The target is a TOBE-like domain-containing protein from Comamonadaceae.

Target sequence: MADFVGKVNRLDAVAEGGHWFRCGDKRLQCVPGAGTEFRPGSAVSLYLRPEDRVVGAAVQDDPLQCAGTVRHIEFLGGNCLAEIDVDGLGGQPLQLQYSLNQMDEFGVREGTRVRFALRADRLRVFAAGAAA

Starting minibinder sequence: SMAEFAREYLRAFERAGPGALEAYWRLSDELSREEQRRLEGASSPEERARISEEYSRRFLILNRAFREANRRRRAQ

In silico complex, binder last:
Amino acid sequence: MADFVGKVNRLDAVAEGGHWFRCGDKRLQCVPGAGTEFRPGSAVSLYLRPEDRVVGAAVQDDPLQCAGTVRHIEFLGGNCLAEIDVDGLGGQPLQLQYSLNQMDEFGVREGTRVRFALRADRLRVFAAGAAA
Amino acid sequence: SMAEFAREYLRAFERAGPGALEAYWRLSDELSREEQRRLEGASSPEERARISEEYSRRFLILNRAFREANRRRRAQ
């Protein structure tokens, strides 16, 4: 059953209280877990799988939508991992998974602009270094 | 109730119209402060977990209501 160990995004962030975490200039929401147990100013690590994102038409309605530029694409057979330079994320890379059909539909290529949202119900938060 | 929260949030975003995103941030901050106050009053880890789970659901409802309001505005 564990025949593939997928990549996970790890972002350095600072707690702002409640379910809100600052990563660069972006304010990210982490709904599940112990988000309310971090004092404002605490250093945390945020974890998100590349598939736990919203892409396509639904993004335009999302209050937490992001945009970025595709820097690199790694092909994985039936899909890809696109490394995104996300606007306002403080230079930390983010990898998003796209199916081959999605790459064609959205024009995902190196150098292109993409819009997406991160799933607040899938973003996980831990004290800095705890998950290492 | 969760259904009642959903209706109230949707009405708030529809009333705010172009200001819906500002309303979203304000309501999310209010929800966070409310959760924090209740967590400060909690007397056990079990109660804290129950509170945290309740507010996780309320945040998801808030987000869904905002998306629905935007979809309705687009469809007009």

Every structure and binding effect described here is predicted by computation, not measured.

Q: What does L21V/E35Y/N63H do to the starting binder?

A: Computed binding goes down sharply, and the swaps are dropped. In the starting design, binder L21 rests on target P63, while binder E35 and N63 hydrogen-bond to target H19 and Q29, respectively. The variant cannot be placed reliably on the target, so its contacts are unknown, and the blame cannot be divided among the swaps.

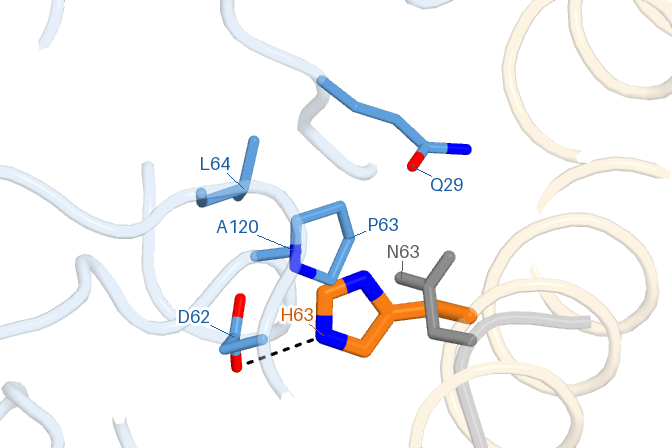
The N63H swap, with the old side chain in gray, the new one in orange, and target Q29, D62, P63, L64 and A120 in blue. Dashes in these pictures mark polar contacts in a single prediction; the discussion ignores those that don't recur across predictions.

Q: How does the starting binder respond to N70A, in its third helix?

A: It is predicted to bind more tightly, and this becomes the best design so far. Binder N70 lies against target D61, a helix residue, and hydrogen-bonds to its backbone. Alanine gives up the bond but keeps the packing. The contacts alone do not explain the gain; one possibility is that alanine, which favors helices far more than asparagine does, steadies this part of the binder.

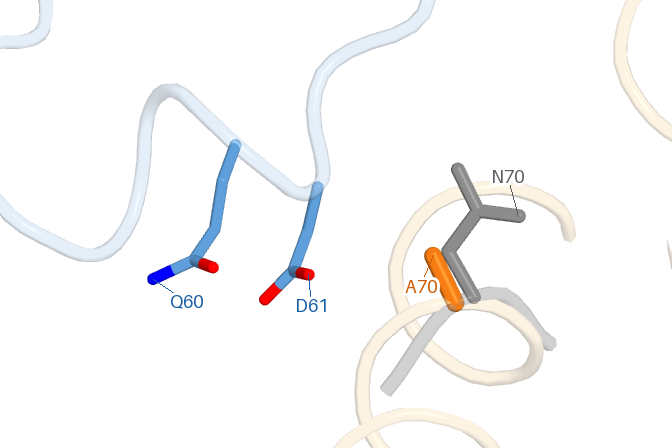
The N70A swap beside target Q60 and D61.

Q: With N70A carried forward, what comes of Y24I/F59M/F66R?

A: This is a far poorer predicted binder, and it is set aside. The swaps strip out aromatic rings: binder Y24 on target P63, with a hydrogen bond to Q29; binder F59 on target H19; and binder F66 on target D62 and P63. No dependable complex emerges, perhaps because so much cover over the target's loops disappears at once.

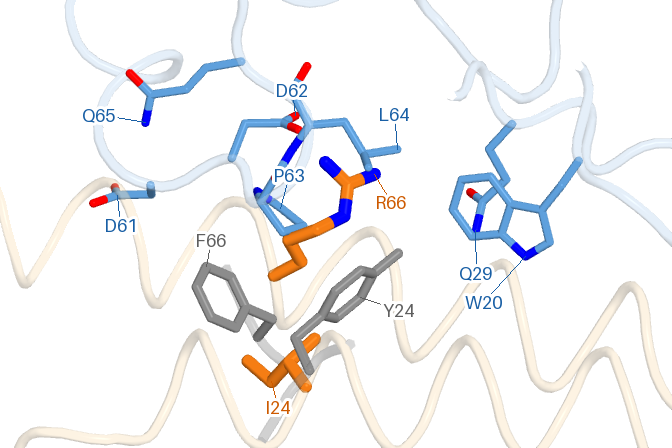
F66R and Y24I, overlaid on the earlier pose, near target W20, Q29, D62 and P63.

Q: What about N63D as the only swap?

A: By the model, the design is much less likely to bind, so N63 stays. Binder N63 hydrogen-bonds to Q29 on a target strand, whereas the aspartate variant has no trustworthy placement. Aspartate is nearly the same shape, but it lacks the amide's hydrogen-bond donor and carries a negative charge. Either difference could matter.

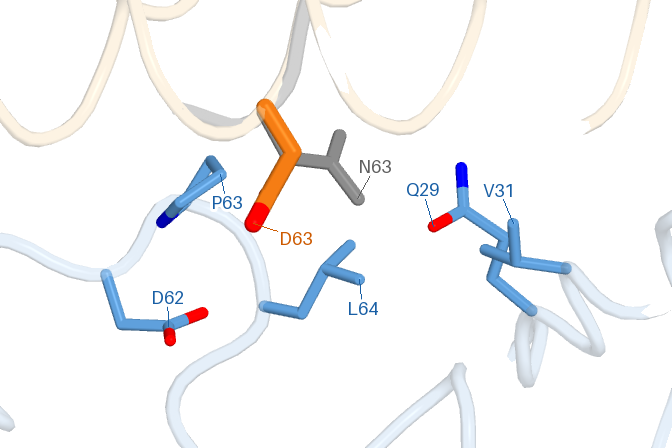
N63D, overlaid on the earlier pose, with target Q29, V31, D62 and P63.

Q: How does Y24K/F66R fare?

A: Computed binding falls steeply, and neither swap is kept. Binder Y24 and F66 both lie against target P63, and the tyrosine also bonds to target Q29. The new contacts cannot be read with confidence. Aromatic faces pack well on proline rings, and flexible, charged chains are probably poor substitutes, though neither swap is tested alone.

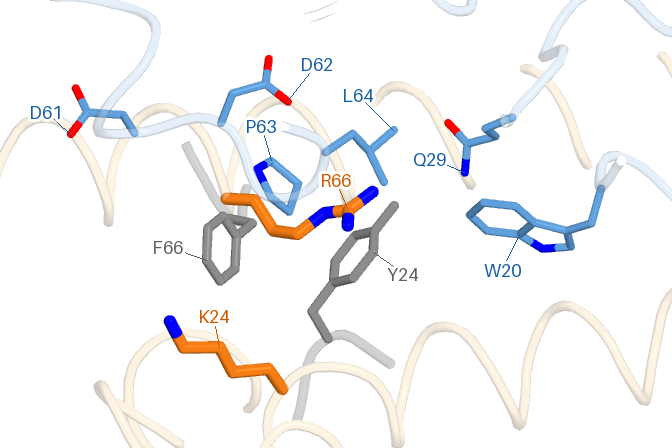
Y24K and F66R, overlaid on the earlier pose, around target W20, Q29, D62 and P63.

Q: What happens when N63H alone is added to the best design so far?

A: It is predicted to bind much more weakly and is discarded. Binder H63 loses the hydrogen bond to target Q29 and leans on target P63 and A120 instead. Other contacts shift too: binder R48 gains a salt bridge to target E37, while binder S56 loses its bond to the backbone of target V31. Taken with N63D, this suggests that the site suits a small, neutral amide.

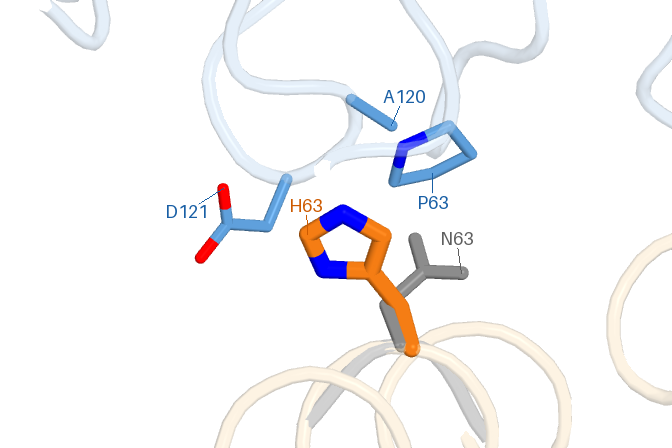
N63H, with the old binder overlaid on the new pose, near target P63, A120 and D121.

Q: What is the effect of L21A/F59P/A70I?

A: The result is a much poorer predicted binder, which is not retained. Binder L21, F59 and A70 touch target P63, H19 and D61, respectively, and the variant finds no convincing fit. Proline is a natural suspect because it interrupts a helix's backbone hydrogen bonds, but the smaller side chain at 21 or the bulkier one at 70 may contribute.

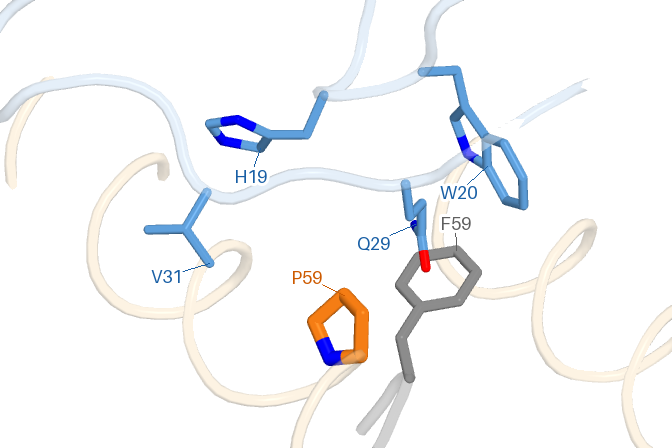
The F59P swap with target H19, W20, Q29 and V31.

Q: Where does R74K lead?

A: Computed binding drops a long way, so arginine stays. Binder R74 lies along target Q60 and forms a salt bridge with D61; with lysine, the binder's position becomes uncertain. Both side chains are positive, so charge alone seems insufficient. Arginine's longer reach and flat, hydrogen-bonding guanidinium group may be what this site needs.

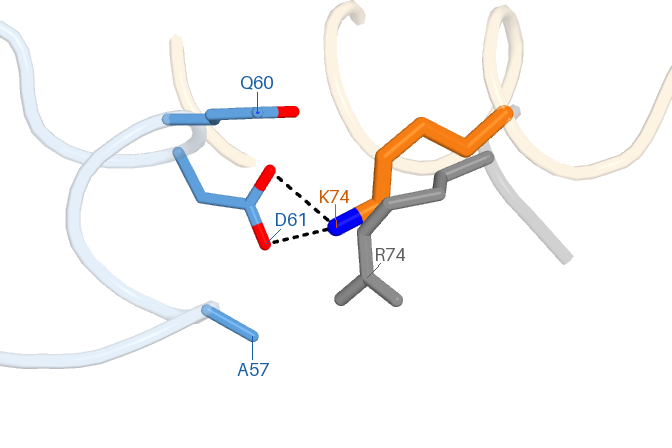
The R74K swap near target A57, Q60 and D61.

Q: How does Y24I/W25M/N63H compare with the best design so far?

A: It is far less likely to bind, by the model, and is left behind. The swaps replace binder Y24 and N63, both hydrogen-bonded to target Q29, along with binder W25, which sits against target W20 and L64. No reliable arrangement is found. Since N63H is very costly by itself, this design says little about the other swaps.

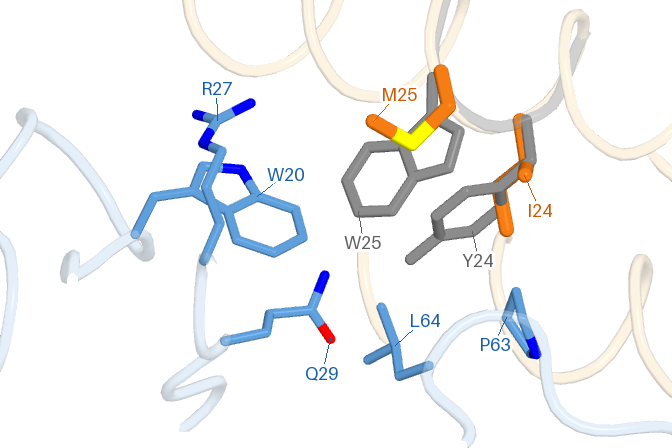
W25M and Y24I, overlaid on the earlier pose, with target W20, R27, Q29, P63 and L64.

Q: What does E35A/R71S do?

A: The design is predicted to bind far more weakly, and both swaps are dropped. Binder E35 hydrogen-bonds to H19 in a target loop, while binder R71 only grazes target D61. The variant's contacts are unresolved. Alanine cannot make that hydrogen bond, which makes E35A the likelier cause, although the pair does not isolate it.

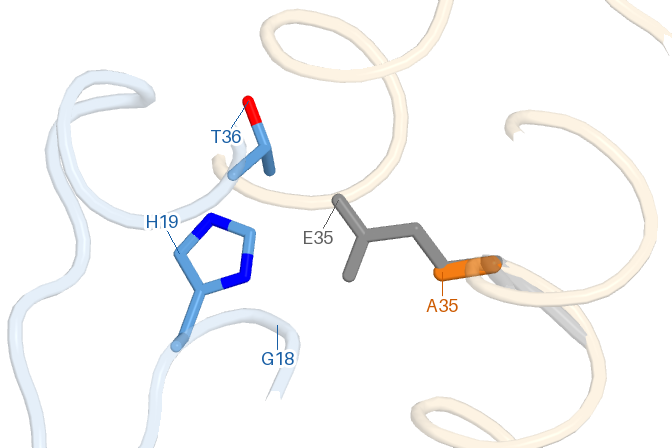
E35A, overlaid on the earlier pose, beside target G18, H19 and T36.

Q: And R67Q?

A: Computed binding goes down heavily, so R67 remains. Binder R67 lies across the acidic target residues D61 and D62, and in the starting design it forms a salt bridge with the latter. The glutamine variant has no well-defined position. A shorter, neutral side chain probably complements this negative patch less well.

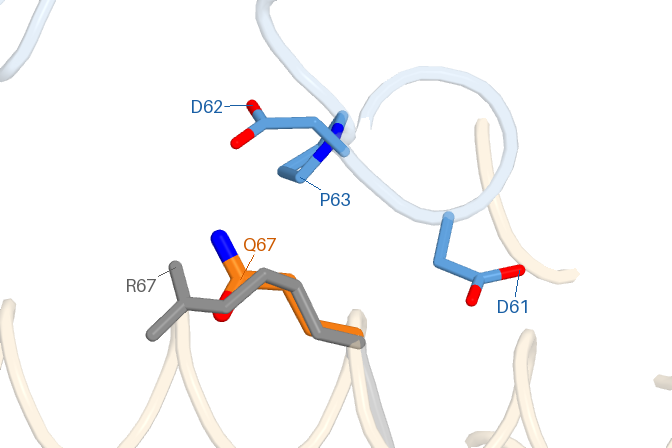
R67Q, overlaid on the earlier pose, with target D61, D62 and P63.

Q: What comes of E40A/S52R/F66Y?

A: This is a better predicted binder, and the swaps join N70A in the best design so far. Binder S52 touches target T36, whereas R52 packs against target G33 and forms a salt bridge with E37. Binder Y66 keeps an aromatic ring on target P63, with its other contact moving from target D62 to D61. Binder position 40 makes no lasting contact before or after. The new charge pair is a plausible source of the gain, but the swaps are not tested separately.

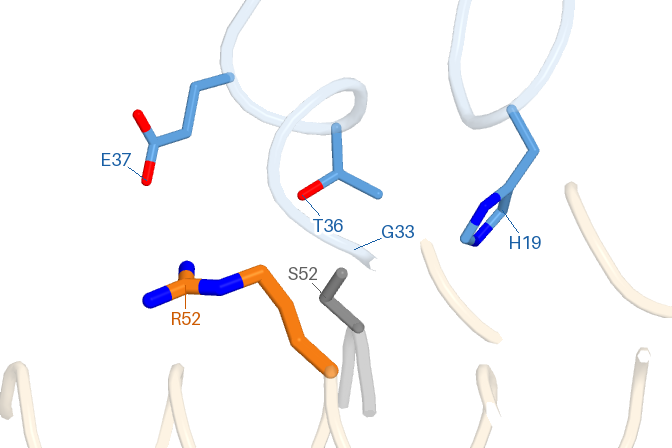
The S52R swap with target H19, G33, T36 and E37.

Q: Building on that design, how does Y9M/F59V fare?

A: Computed binding goes up, and both swaps are carried forward in the best design so far. Binder F59 contacts target H19 and V31; the smaller valine keeps H19 and meets Q29 in place of V31. Binder S28 also comes against target W20. Position 9, in the binder's first helix, has no consistent target contact with either residue. Less bulk at 59 may let the binder settle closer, though an indirect effect of Y9M is also possible.

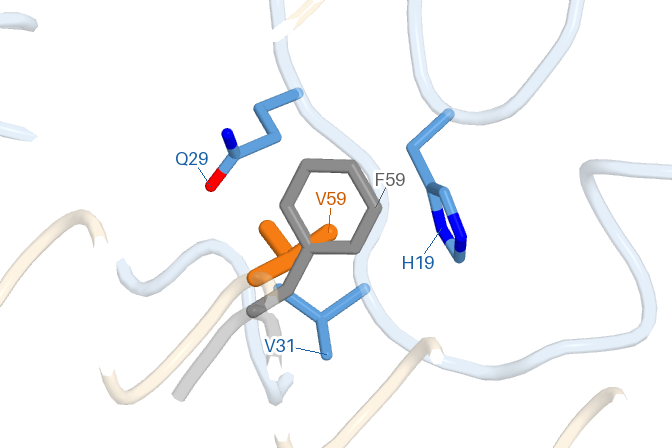
The F59V swap beside target H19, Q29 and V31.

Q: What happens with R67Y?

A: The model makes this design much less likely to bind, and it is discarded. In the best design so far, binder R67 packs against target D62 and forms a salt bridge with it. The tyrosine variant cannot be positioned with confidence. As with glutamine, the positive charge is gone, and an aromatic ring apparently does not make up for it.

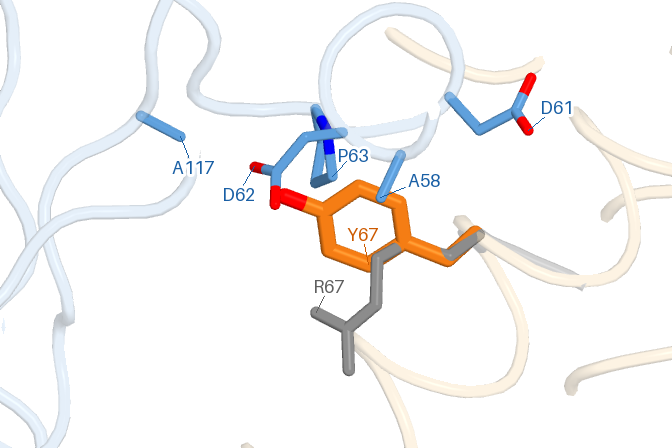
R67Y, overlaid on the earlier pose, near target D61, D62 and P63.

Q: What is the effect of E35S?

A: The design is predicted to bind more weakly, though the loss is milder than with R67Y, and E35 stays. Binder E35 hydrogen-bonds to target H19 and touches T36, while serine holds on to neither, presumably because it is too short. Binder Y55 and S56 pick up contacts with target H19, but packing is lost elsewhere, including that of binder Y24 on target L64 and binder R52 on target G33.

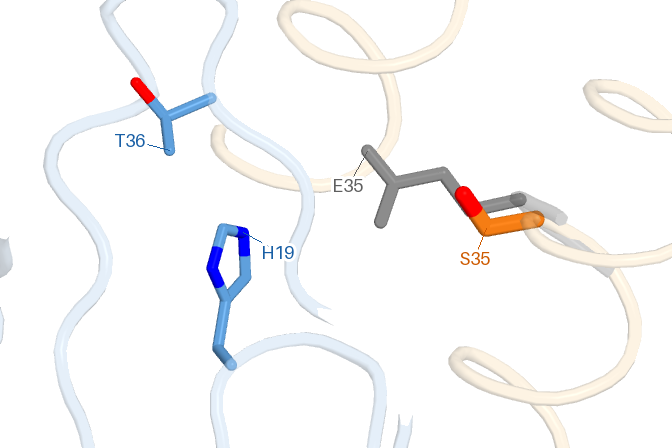
The E35S swap with target H19 and T36.

Q: How does V59L/A70G/R74I turn out?

A: It is a far poorer predicted binder, and none of the swaps is kept. Binder L59 retains target H19 and Q29 and adds V31. However, binder G70 only brushes target D61, and binder I74 loses the salt bridge and scarcely reaches target Q60 or D61. The loosened hold on this target helix, perhaps with glycine's tendency to destabilize the binder's own helix, may outweigh any added packing.

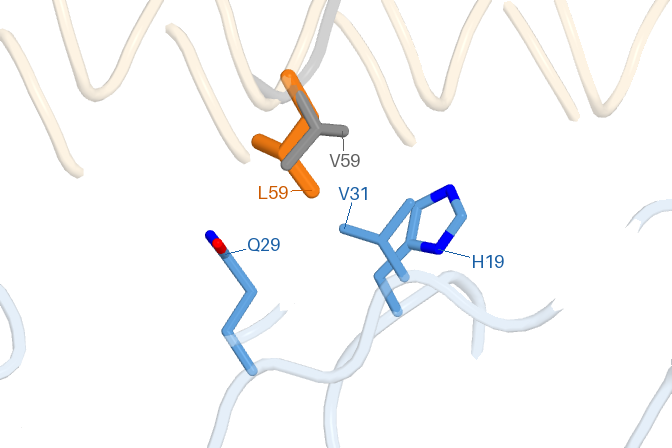
The V59L swap beside target H19, Q29 and V31.

Q: What does R74Q do by itself?

A: Computed binding goes down greatly, and the swap is dropped. Binder Q74 makes no sustained contact with the target, where arginine meets Q60 and pairs with D61, and the whole binder sits differently. Together with the lysine and isoleucine designs, this suggests that both the charge and the shape of arginine matter here.

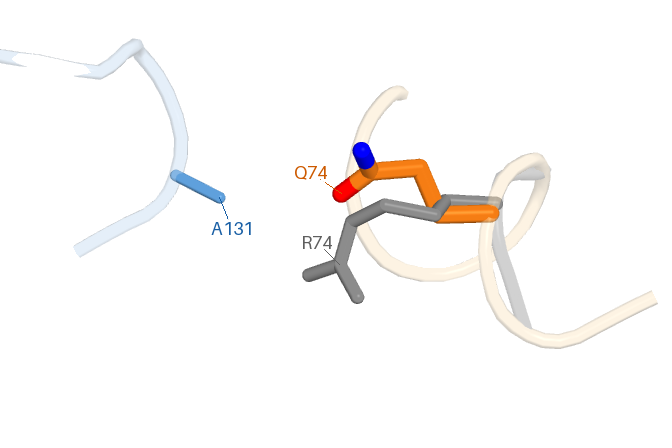
R74Q, with the old binder overlaid on the new pose, near target A131.

The best design overall carries Y9M/E40A/S52R/F59V/F66Y/N70A. It is predicted to bind much more tightly than the start, and its interface is modelled with confidence.

Final sequence: SMAEFAREMLRAFERAGPGALEAYWRLSDELSREEQRRLAGASSPEERARIREEYSRRVLILNRAYREAARRRRAQ

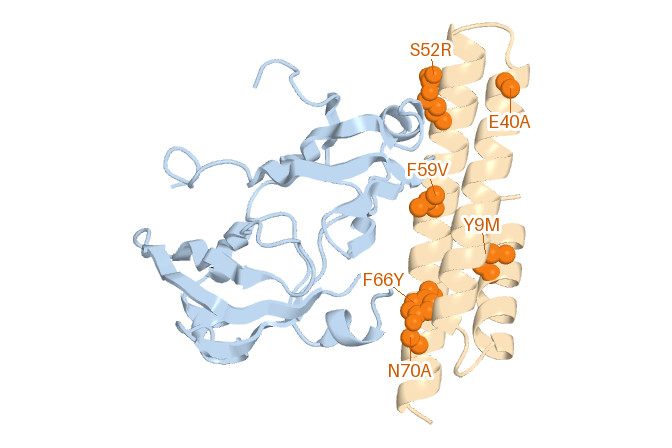
The whole final complex, with the target in pale blue, the binder in pale orange, and side chains that differ from the start as orange spheres.

For this target, the predictions favor a binder whose second and third helices supply well-matched polar side chains. The clearest evidence comes from single swaps: keep arginine at binder 67 and 74 for target D62 and D61, asparagine at binder 63 for target Q29, and glutamate at binder 35 for target H19. At binder 70, against target D61, alanine is favored over asparagine.

Grouped swaps give less certain support for aromatic rings at binder 24 and 66 around target P63, arginine at binder 52 facing target E37, and a compact hydrophobic residue such as valine at binder 59. The final model also has binder L21 on target P63, binder W25 on target W20 and L64, binder D29 paired with target R27, and binder S56 bonded to the target backbone at V31 and G33, though none is tested alone.

The predictions argue against replacing the arginines at binder 67 and 74, even with lysine at 74, against aspartate or histidine at 63, and against shortening 35. More tentatively, they disfavor trading the rings at 24 and 66 for charged chains, or putting proline or glycine in the binder's third helix.